# Design review: a minibinder against a NIDO domain-containing protein

The target is a NIDO domain-containing protein from Otomorpha, possibly a single domain of it.

Target sequence: MIMMTPLSLTLIMVAMSGSTSALDIFYPFGPAAGDTFSNTSDDGSSPLIPLQRSFPYFGRTYQQIYVNHNGHLTFNQSLSTFTPTEFPKNSTRDIIAPFWTDLDNREKGNISYQQYTTGDVLQSATQDINSNFPNVPFTATWVFVATWDRVAYYPNTGTETTFQVVLISDSNLSFVFMNYGVIAQTERKVQIGYDTIGSTHHGSLRTCYPNNTIDIVNLHNSSNINVQGRWVFATFLRSEGFRCTIDPGVSSPQPDNVIGMRLEVSTTESLSEADIEEQILKPFGDLLKKHGINVTGIRLRRFYKTEL

Starting binder sequence: MSEKDKKEYIVLLELKSKTPLYFEPKGVKFKGGDFEIILQPWHDPKGDYNFKPTPGAISLNKILS

This is the structural model for those sequences.
């Protein structure tokens, strides 16, 4: 075994640190990756894209997806909305929004996508997830990549904004990467995050920033995993969900804070399980949220009527 | 409320929160609309729940009182 010379090692270290560009973290995209290109339109979407593997998303599974040109993914229906909503907002749909705003690919930029069930992209995804979550056994069996490459803001202003969303799964666990390149400044609202039907699971990147205001032109320097420009989210049902910081040494599927409670409820009404859920549990959760408590779940374990 | 028509239910639940919370052993009584509710800590023998404050934990008793 020939050891590398000190000079060769030095050159490798300098080249690796000095050549990092905003696109170095991107998964393969464009013509070289064999991507499908979406048609040009102001508020358009890809056609329905059949997935070669089901994608699990917070307790639902999907066999299809839409890449919506305004910077979000939806599953059962395309979405043309360019004005972003808050996450949470009691959504009627599952949505992943790497960069939701009014984007326009009619004169400049490309929106393209590809999926993989074999090959080097799966190995890269497996390595990336294993680095981020070393205590979670995972081997990717499917990856989906969607890229907005140098897309302008509406109206066609000559701006260029580049970002990518990567969906990764082993048929049981699922993860989302949001990779950011050059992001042009805008005065329009931008939403980055995800939401679910009923907002049972949600996250918004702005909560990681002072005054809940994302510094969008510096997204390429930001991260929750110490890979500049990349944000990672676990999207399987029992995951920790949205995190502003992921520490590989301590990241775990364990609940953060779980409190068991016993409620003695006196009433003149006969209460069913549905009544308990809707008249006791939901209002209690809403009350706590009103006091600034980040409630992530309330689960009924048991109820019964007692004799007085 | 008429004592003759009064019904009492026991509801056992788990609350999950990113915000650190705790619950004092004495419990708290409050009124939720037409319901009179006594809230107490509950320990599932298979669970490990927080009954003591951790650094930065917020008291549920204080919020509900």
């Amino acid at each position: 075994m020939i050891m590398m010379t000190p000079l060769s090692l030095t050159l490798i270290m300098v080249a690796m640190s000095g050549s990092t560009s905003a696109l170095d973290i991107f998964y393969p995209f464009g013509p070289a990756a064999g991507d499908t290109f979406s048609n040009t339109s102001d508020d358009g979407s890809s056609p329905l894209i059949p997935l070669q593997r089901s994608f699990p998303y917070f307790g639902r599974t999907y066999q299809q997806i839409y890449v919506n040109h305004n910077g979000h993914l939806t599953f059962n229906q395309s979405l043309s909305t360019f004005t972003p909503t808050e996450f949470p907002k009691n959504s009627t749909r599952d949505i992943i929004a790497p960069f939701w705003t009014d984007l326009d690919n009619r004169e400049k930029g490309n929106i393209s996508y590809q999926q993989y069930t074999t090959g080097d992209v799966l190995q890269s995804a497996t390595q990336d997830i294993n680095s981020n979550f070393p205590n979670v056994p995972f081997t990717a069996t499917w990856v989906f990549v969607a890229t907005w490459d140098r897309v302008a803001y509406y109206p066609n202003t000559g701006t260029e904004t580049t970002f990518q969303v990567v969906l990764i799964s082993d048929s049981n666990l699922s993860f989302v990467f949001m990779n950011y390149g050059v992001i042009a400044q805008t005065e329009r609202k931008v939403q980055i995050g995800y939401d679910t039907i009923g907002s049972t699971h949600h996250g918004s990147l702005r909560t990681c920033y002072p005054n809940n205001t994302i510094d969008i032109v510096n997204l390429h320097n930001s991260s929750n995993i110490n890979v500049q420009g990349r944000w990672v989210f676990a999207t399987f049902l029992r995951s920790e969900g949205f995190r502003c910081t992921i520490d590989p040494g301590v990241s775990s599927p364990q609940p953060d804070n779980v409190i068991g409670m016993r409620l003695e409820v006196s009433t003149t009404e006969s209460l069913s399980e549905a009544d308990i859920e809707e008249q006791i549990l939901k209002p209690f959760g809403d009350l706590l949220k009103k006091h600034g408590i980040n409630v992530t779940g309330i689960r009924l374990r048991r109820f019964y009527k007692t004799e007085l | 409320m008429s004592e003759k028509d009064k019904k009492e239910y026991i509801v056992l639940l788990e609350l999950k929160s990113k915000t650190p919370l705790y619950f004092e052993p004495k419990g708290v009584k409050f009124k939720g609309g037409d319901f009179e509710i006594i809230l107490q800590p509950w320990h599932d023998p298979k669970g490990d729940y927080n009954f003591k404050p951790t650094p930065g934990a917020i008291s549920l008793n204080k919020i509900l009182s």

All structures, and all verdicts on whether a mutation helps, harms or preserves binding, are computed rather than measured.

## Around target G260 and R301

Predicted consequence of D44L in the binder: preserved binding. Binder D44, in a loop, forms a salt bridge with target R301, whereas leucine rests against target G260. Binder L39 and Y49 also lose some packing. The salt bridge seems dispensable, but nothing is gained, and the starting binder remains the parent sequence.

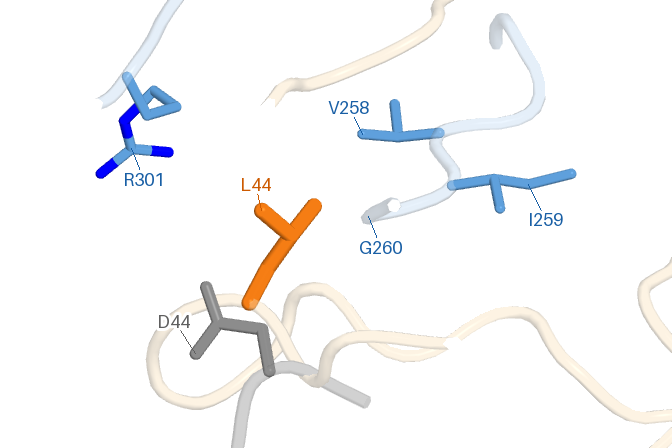
D44L beside target G260 and R301, with the old side chain in gray, the new one in orange and target residues in blue. Dashes in these pictures mark polar contacts in a single prediction; the description keeps to bonds found in a majority of the models.

For the E14M+L15V design, we'd expect binding on par with the parent sequence's. Both positions lie in the binder's first strand and keep their backbone hydrogen bonds. Methionine gives up salt bridges to target R299 and R301, but still lies against V258 and R301 and adds G260. The shorter valine loses target V295 while retaining M261, L288 and I298. Intact strand pairing may cushion the losses. Neither mutation is kept.

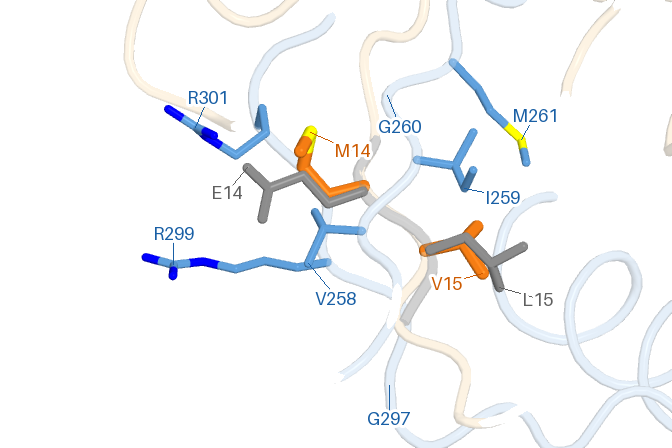
E14M+L15V near target M261, R299 and R301, with the old binder laid onto the new pose.

## The first strand, from target M261 to L271

According to the prediction, the L13R design binds the target far worse than the parent sequence. Binder L13 pairs with the backbone of target M261 and nestles among M261, L263, L281 and I298. The arginine design cannot be placed reliably, so its contacts are unknown. A long, charged side chain probably fits poorly among these nonpolar residues, and the mutation is dropped.

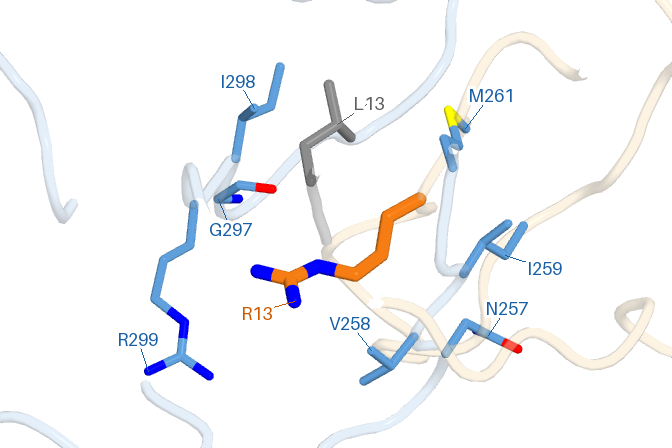
L13R laid onto the earlier design's pose, near target M261, I298 and R299.

The Y9A+Q40R design shows no predicted gain and no loss. Alanine keeps the backbone bond to target V265, but sheds tyrosine's packing with T267, S270, L271 and K305 and its hydrogen bond to L271. In the binder's third strand, R40 trades a side-chain hydrogen bond with target R262 for a salt bridge with E264. The effects may cancel or may both be small. The parent sequence stands.

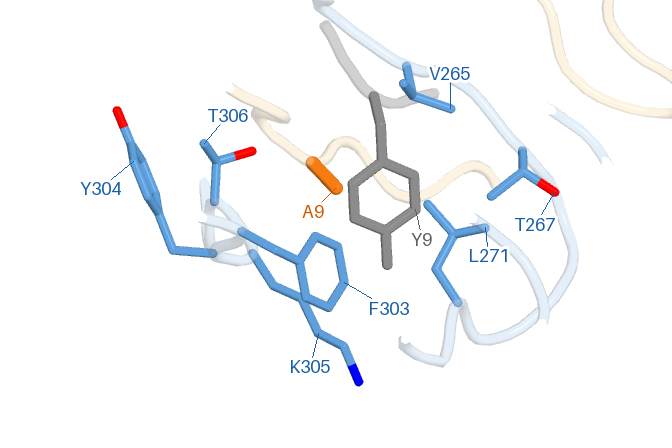
Y9A among target V265, T267, L271 and K305.

With Y9H in place, the modelled binder appears to match the parent sequence. Histidine no longer reaches target T267, but preserves the packing with S270, L271 and K305 and the hydrogen bond to the L271 backbone. A smaller polar ring seems able to do most of tyrosine's job. Y9 stays.

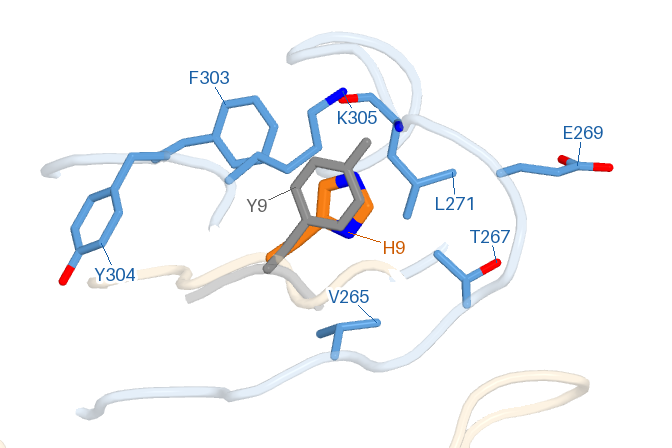
Y9H beside target T267, L271 and K305.

If L13A were made, binding would be expected to improve. Alanine holds the backbone bond to target M261 but, of leucine's packing partners, touches only L281. Elsewhere, binder F23 gains contact with target M261 as binder L60 loses it. Reduced packing does not itself explain a gain, though a small side chain may relieve crowding where the strands pair. L13A enters the parent sequence.

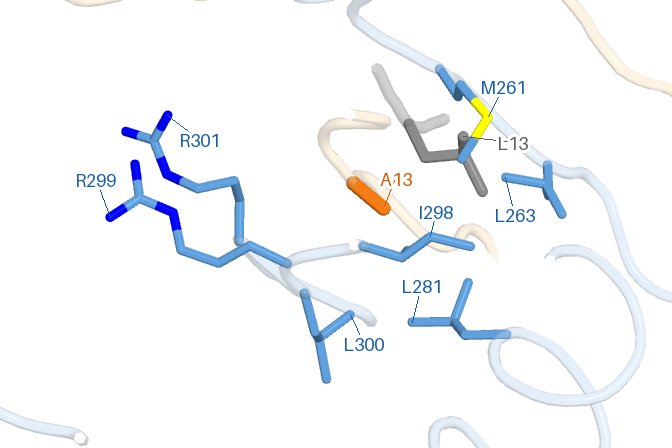
L13A among target M261, L263, L281 and I298.

## The binder's loops

Predicted consequence of T19S+I58F: unchanged binding. Serine retains threonine's hydroxyl, its hydrogen bonds with target N257 and N294 and its contact with I293. Binder I58 only grazes target I293, while the larger phenylalanine settles against it. That extra contact brings no evident benefit in this pair, and neither mutation is adopted.

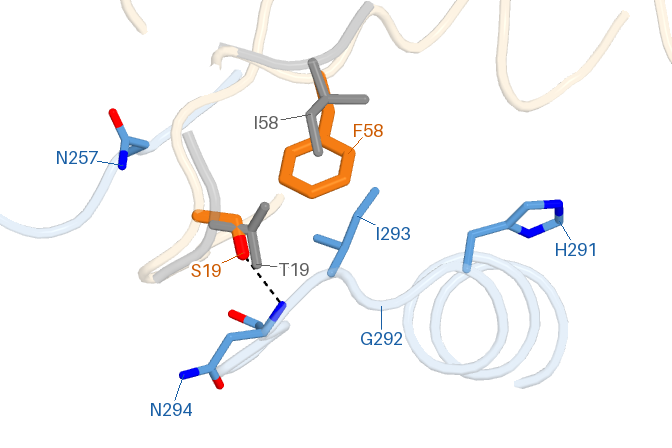
T19S+I58F near target N257, I293 and N294, with the old binder laid onto the new pose.

For the G47K+F51N design, we'd expect stronger binding than the parent sequence's. Neither original loop residue has a lasting contact with the target. Asparagine adds a hydrogen bond to the backbone of target G260, a plausible benefit of its polar amide. Lysine lands near target R299 and R301, where like charges should repel, so the contacts explain the result only partly. Neither mutation can be credited alone, and both are carried forward.

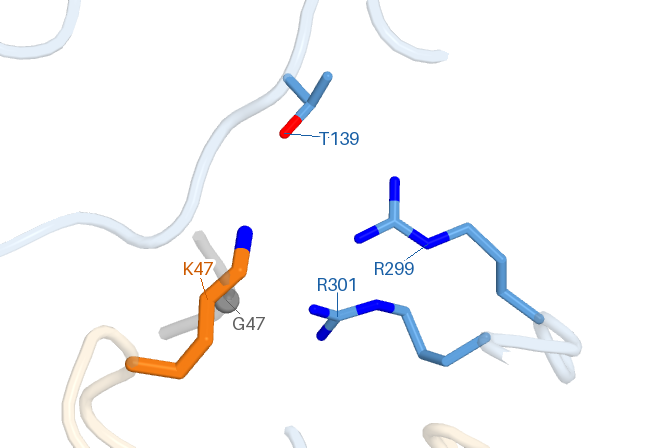
G47K with target T139, R299 and R301.

## Side chains along the paired strand

According to the prediction, the L15M design binds no differently from the parent sequence. Methionine keeps leucine's contacts with target M261, L288, V295 and I298, and adds packing against I259. This nonpolar patch seems to accept several hydrophobic shapes, consistent with the earlier valine design. L15 is retained.

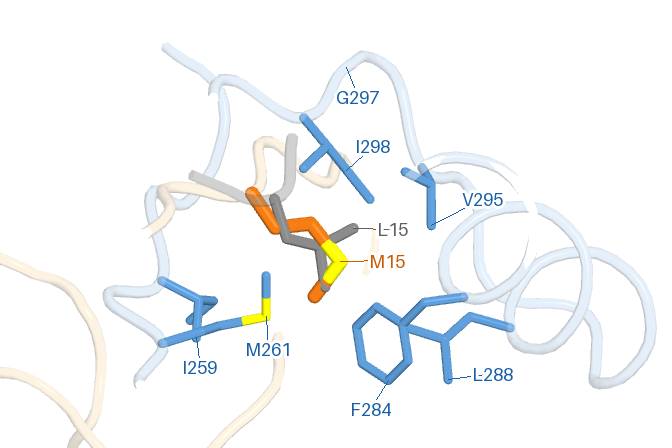
L15M among target I259, M261, L288, V295 and I298.

The I10V design comes out even in the prediction. One carbon shorter, valine still meets target R262 and Y304 and pairs with the Y304 backbone, but loses E264 and T306. The hydrogen bond from binder N51 to target G260 also disappears, suggesting that it is not essential. The parent sequence keeps I10.

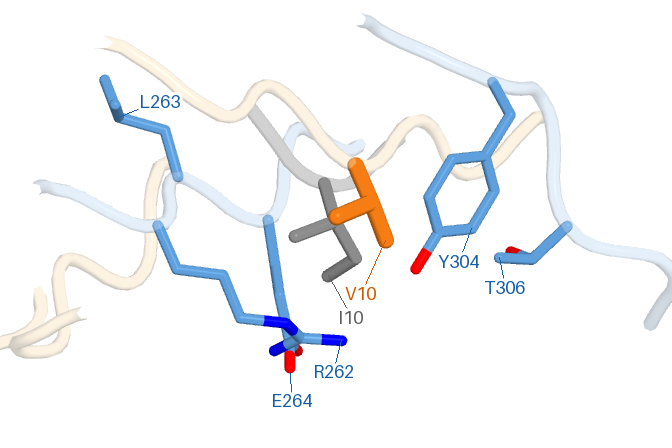
I10V beside target R262, E264, Y304 and T306.

With K7H in place, the binder is predicted to match the parent sequence. At the start of the binder's first strand, both residues pair with the backbone of target T267. Histidine exchanges a hydrogen bond to the target's T268 backbone for one to K305, and adds packing along T267, T268 and E269. The trade seems even on this polar surface, and K7 stays.

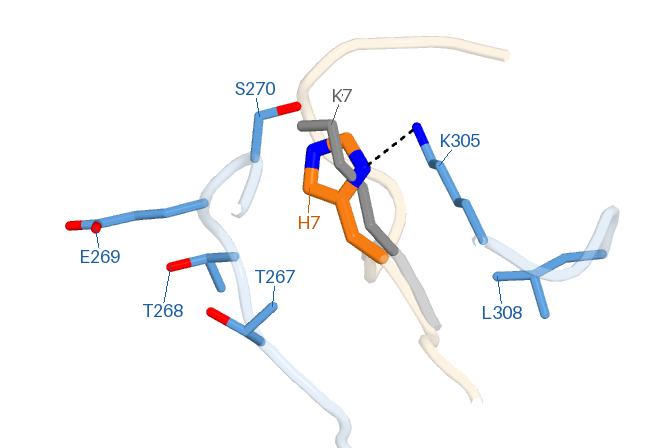
K7H near target T267, T268, E269 and K305.

## The loop facing target I259 and M261

If F23I were made, the prediction is that binding would improve. Phenylalanine and isoleucine both lean on target I259 and M261. Elsewhere, binder I10 loses contact with target T306, and binder L39 with target F284. The contacts offer no clear cause, although a compact, branched side chain may fit this hydrophobic spot more easily than a ring. F23I joins the parent sequence.

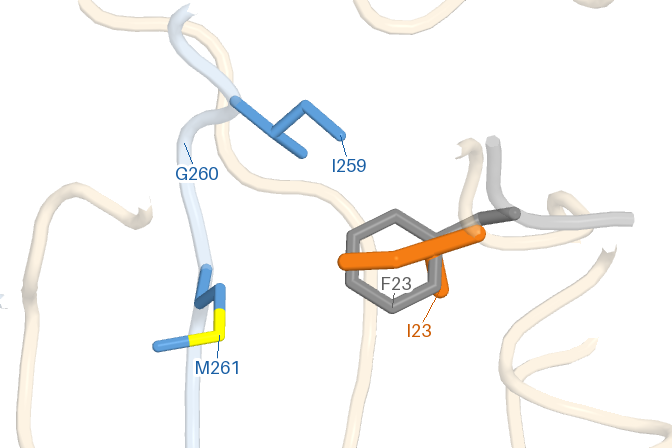
F23I beside target I259, G260 and M261, with the old binder laid onto the new pose.

## The N-terminal loop and the strand's far end

Predicted consequence of E3M: preserved binding. Neither glutamate nor methionine engages the target steadily from the binder's N-terminal loop, which probably explains why removing the charge matters little. The mutation is not kept.

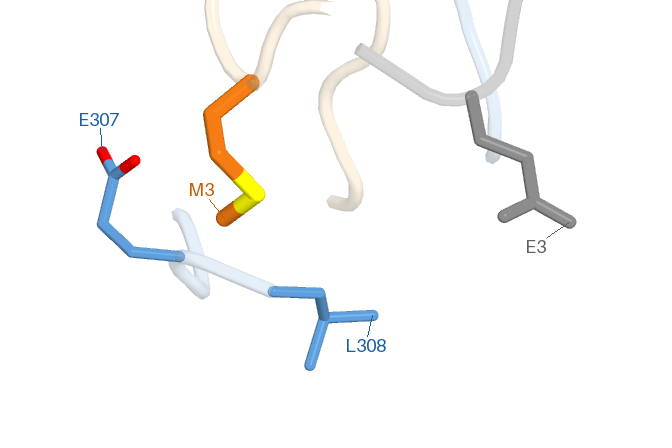
E3M with target E307 and L308, with the old binder laid onto the new pose.

For the S17T design, we'd expect binding level with the parent sequence's. Both residues pair with target N257 at the end of the binder's first strand. Threonine loses serine's hydrogen bond to the backbone of target N294 but, with its extra methyl, touches I293 and V295. Backbone bonding to target N257 increases, while binder L15 loses target V295. These shifts may offset one another, and S17 stays.

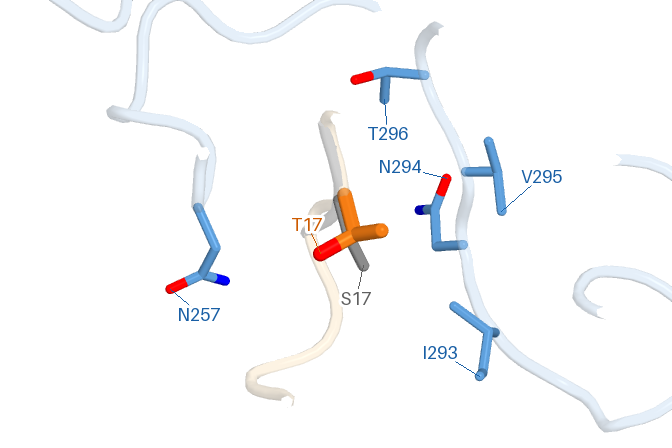
S17T near target N257, I293, N294 and V295, with the old binder laid onto the new pose.

## The whole interface

The best design carries L13A+F23I+G47K+F51N and is predicted to bind far better than the start, with a confidently modelled interface.

Final binder sequence: MSEKDKKEYIVLAELKSKTPLYIEPKGVKFKGGDFEIILQPWHDPKKDYNNKPTPGAISLNKILS

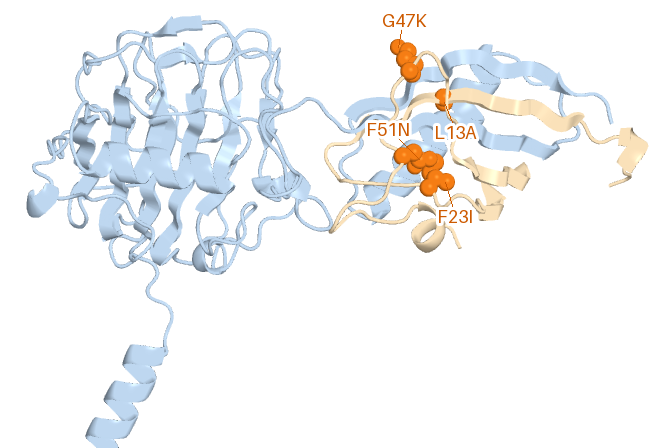
The final complex, with the target in pale blue, the binder in pale orange and the side chains that differ from the start as orange spheres.

The predictions favor a binder built on backbone pairing. Binder residues 7 to 17 run between target segments 257 to 267 and 296 to 306, while binder E36, I38, Q40 and W42 pair with target S266, E264, R262 and G260. Binder F35, W42, Y49 and the helix residues L60, I63 and L64 add nonpolar packing, though no mutation tests them.

Among side chains, the predictions favor a small residue at binder position 13, isoleucine over phenylalanine at 23, and a hydrophobic residue at 15, where only nonpolar options are tried. K47 and N51 are favored as a pair. Binder positions 3, 7, 9, 10, 14, 17, 19, 40, 44 and 58 tolerate the mutations tried, some only in combination, so an added contact or salt bridge is no guarantee of better predicted binding. The clearest thing to avoid is arginine at position 13 and, by inference, other bulky or charged residues facing target M261, L263, L281 and I298.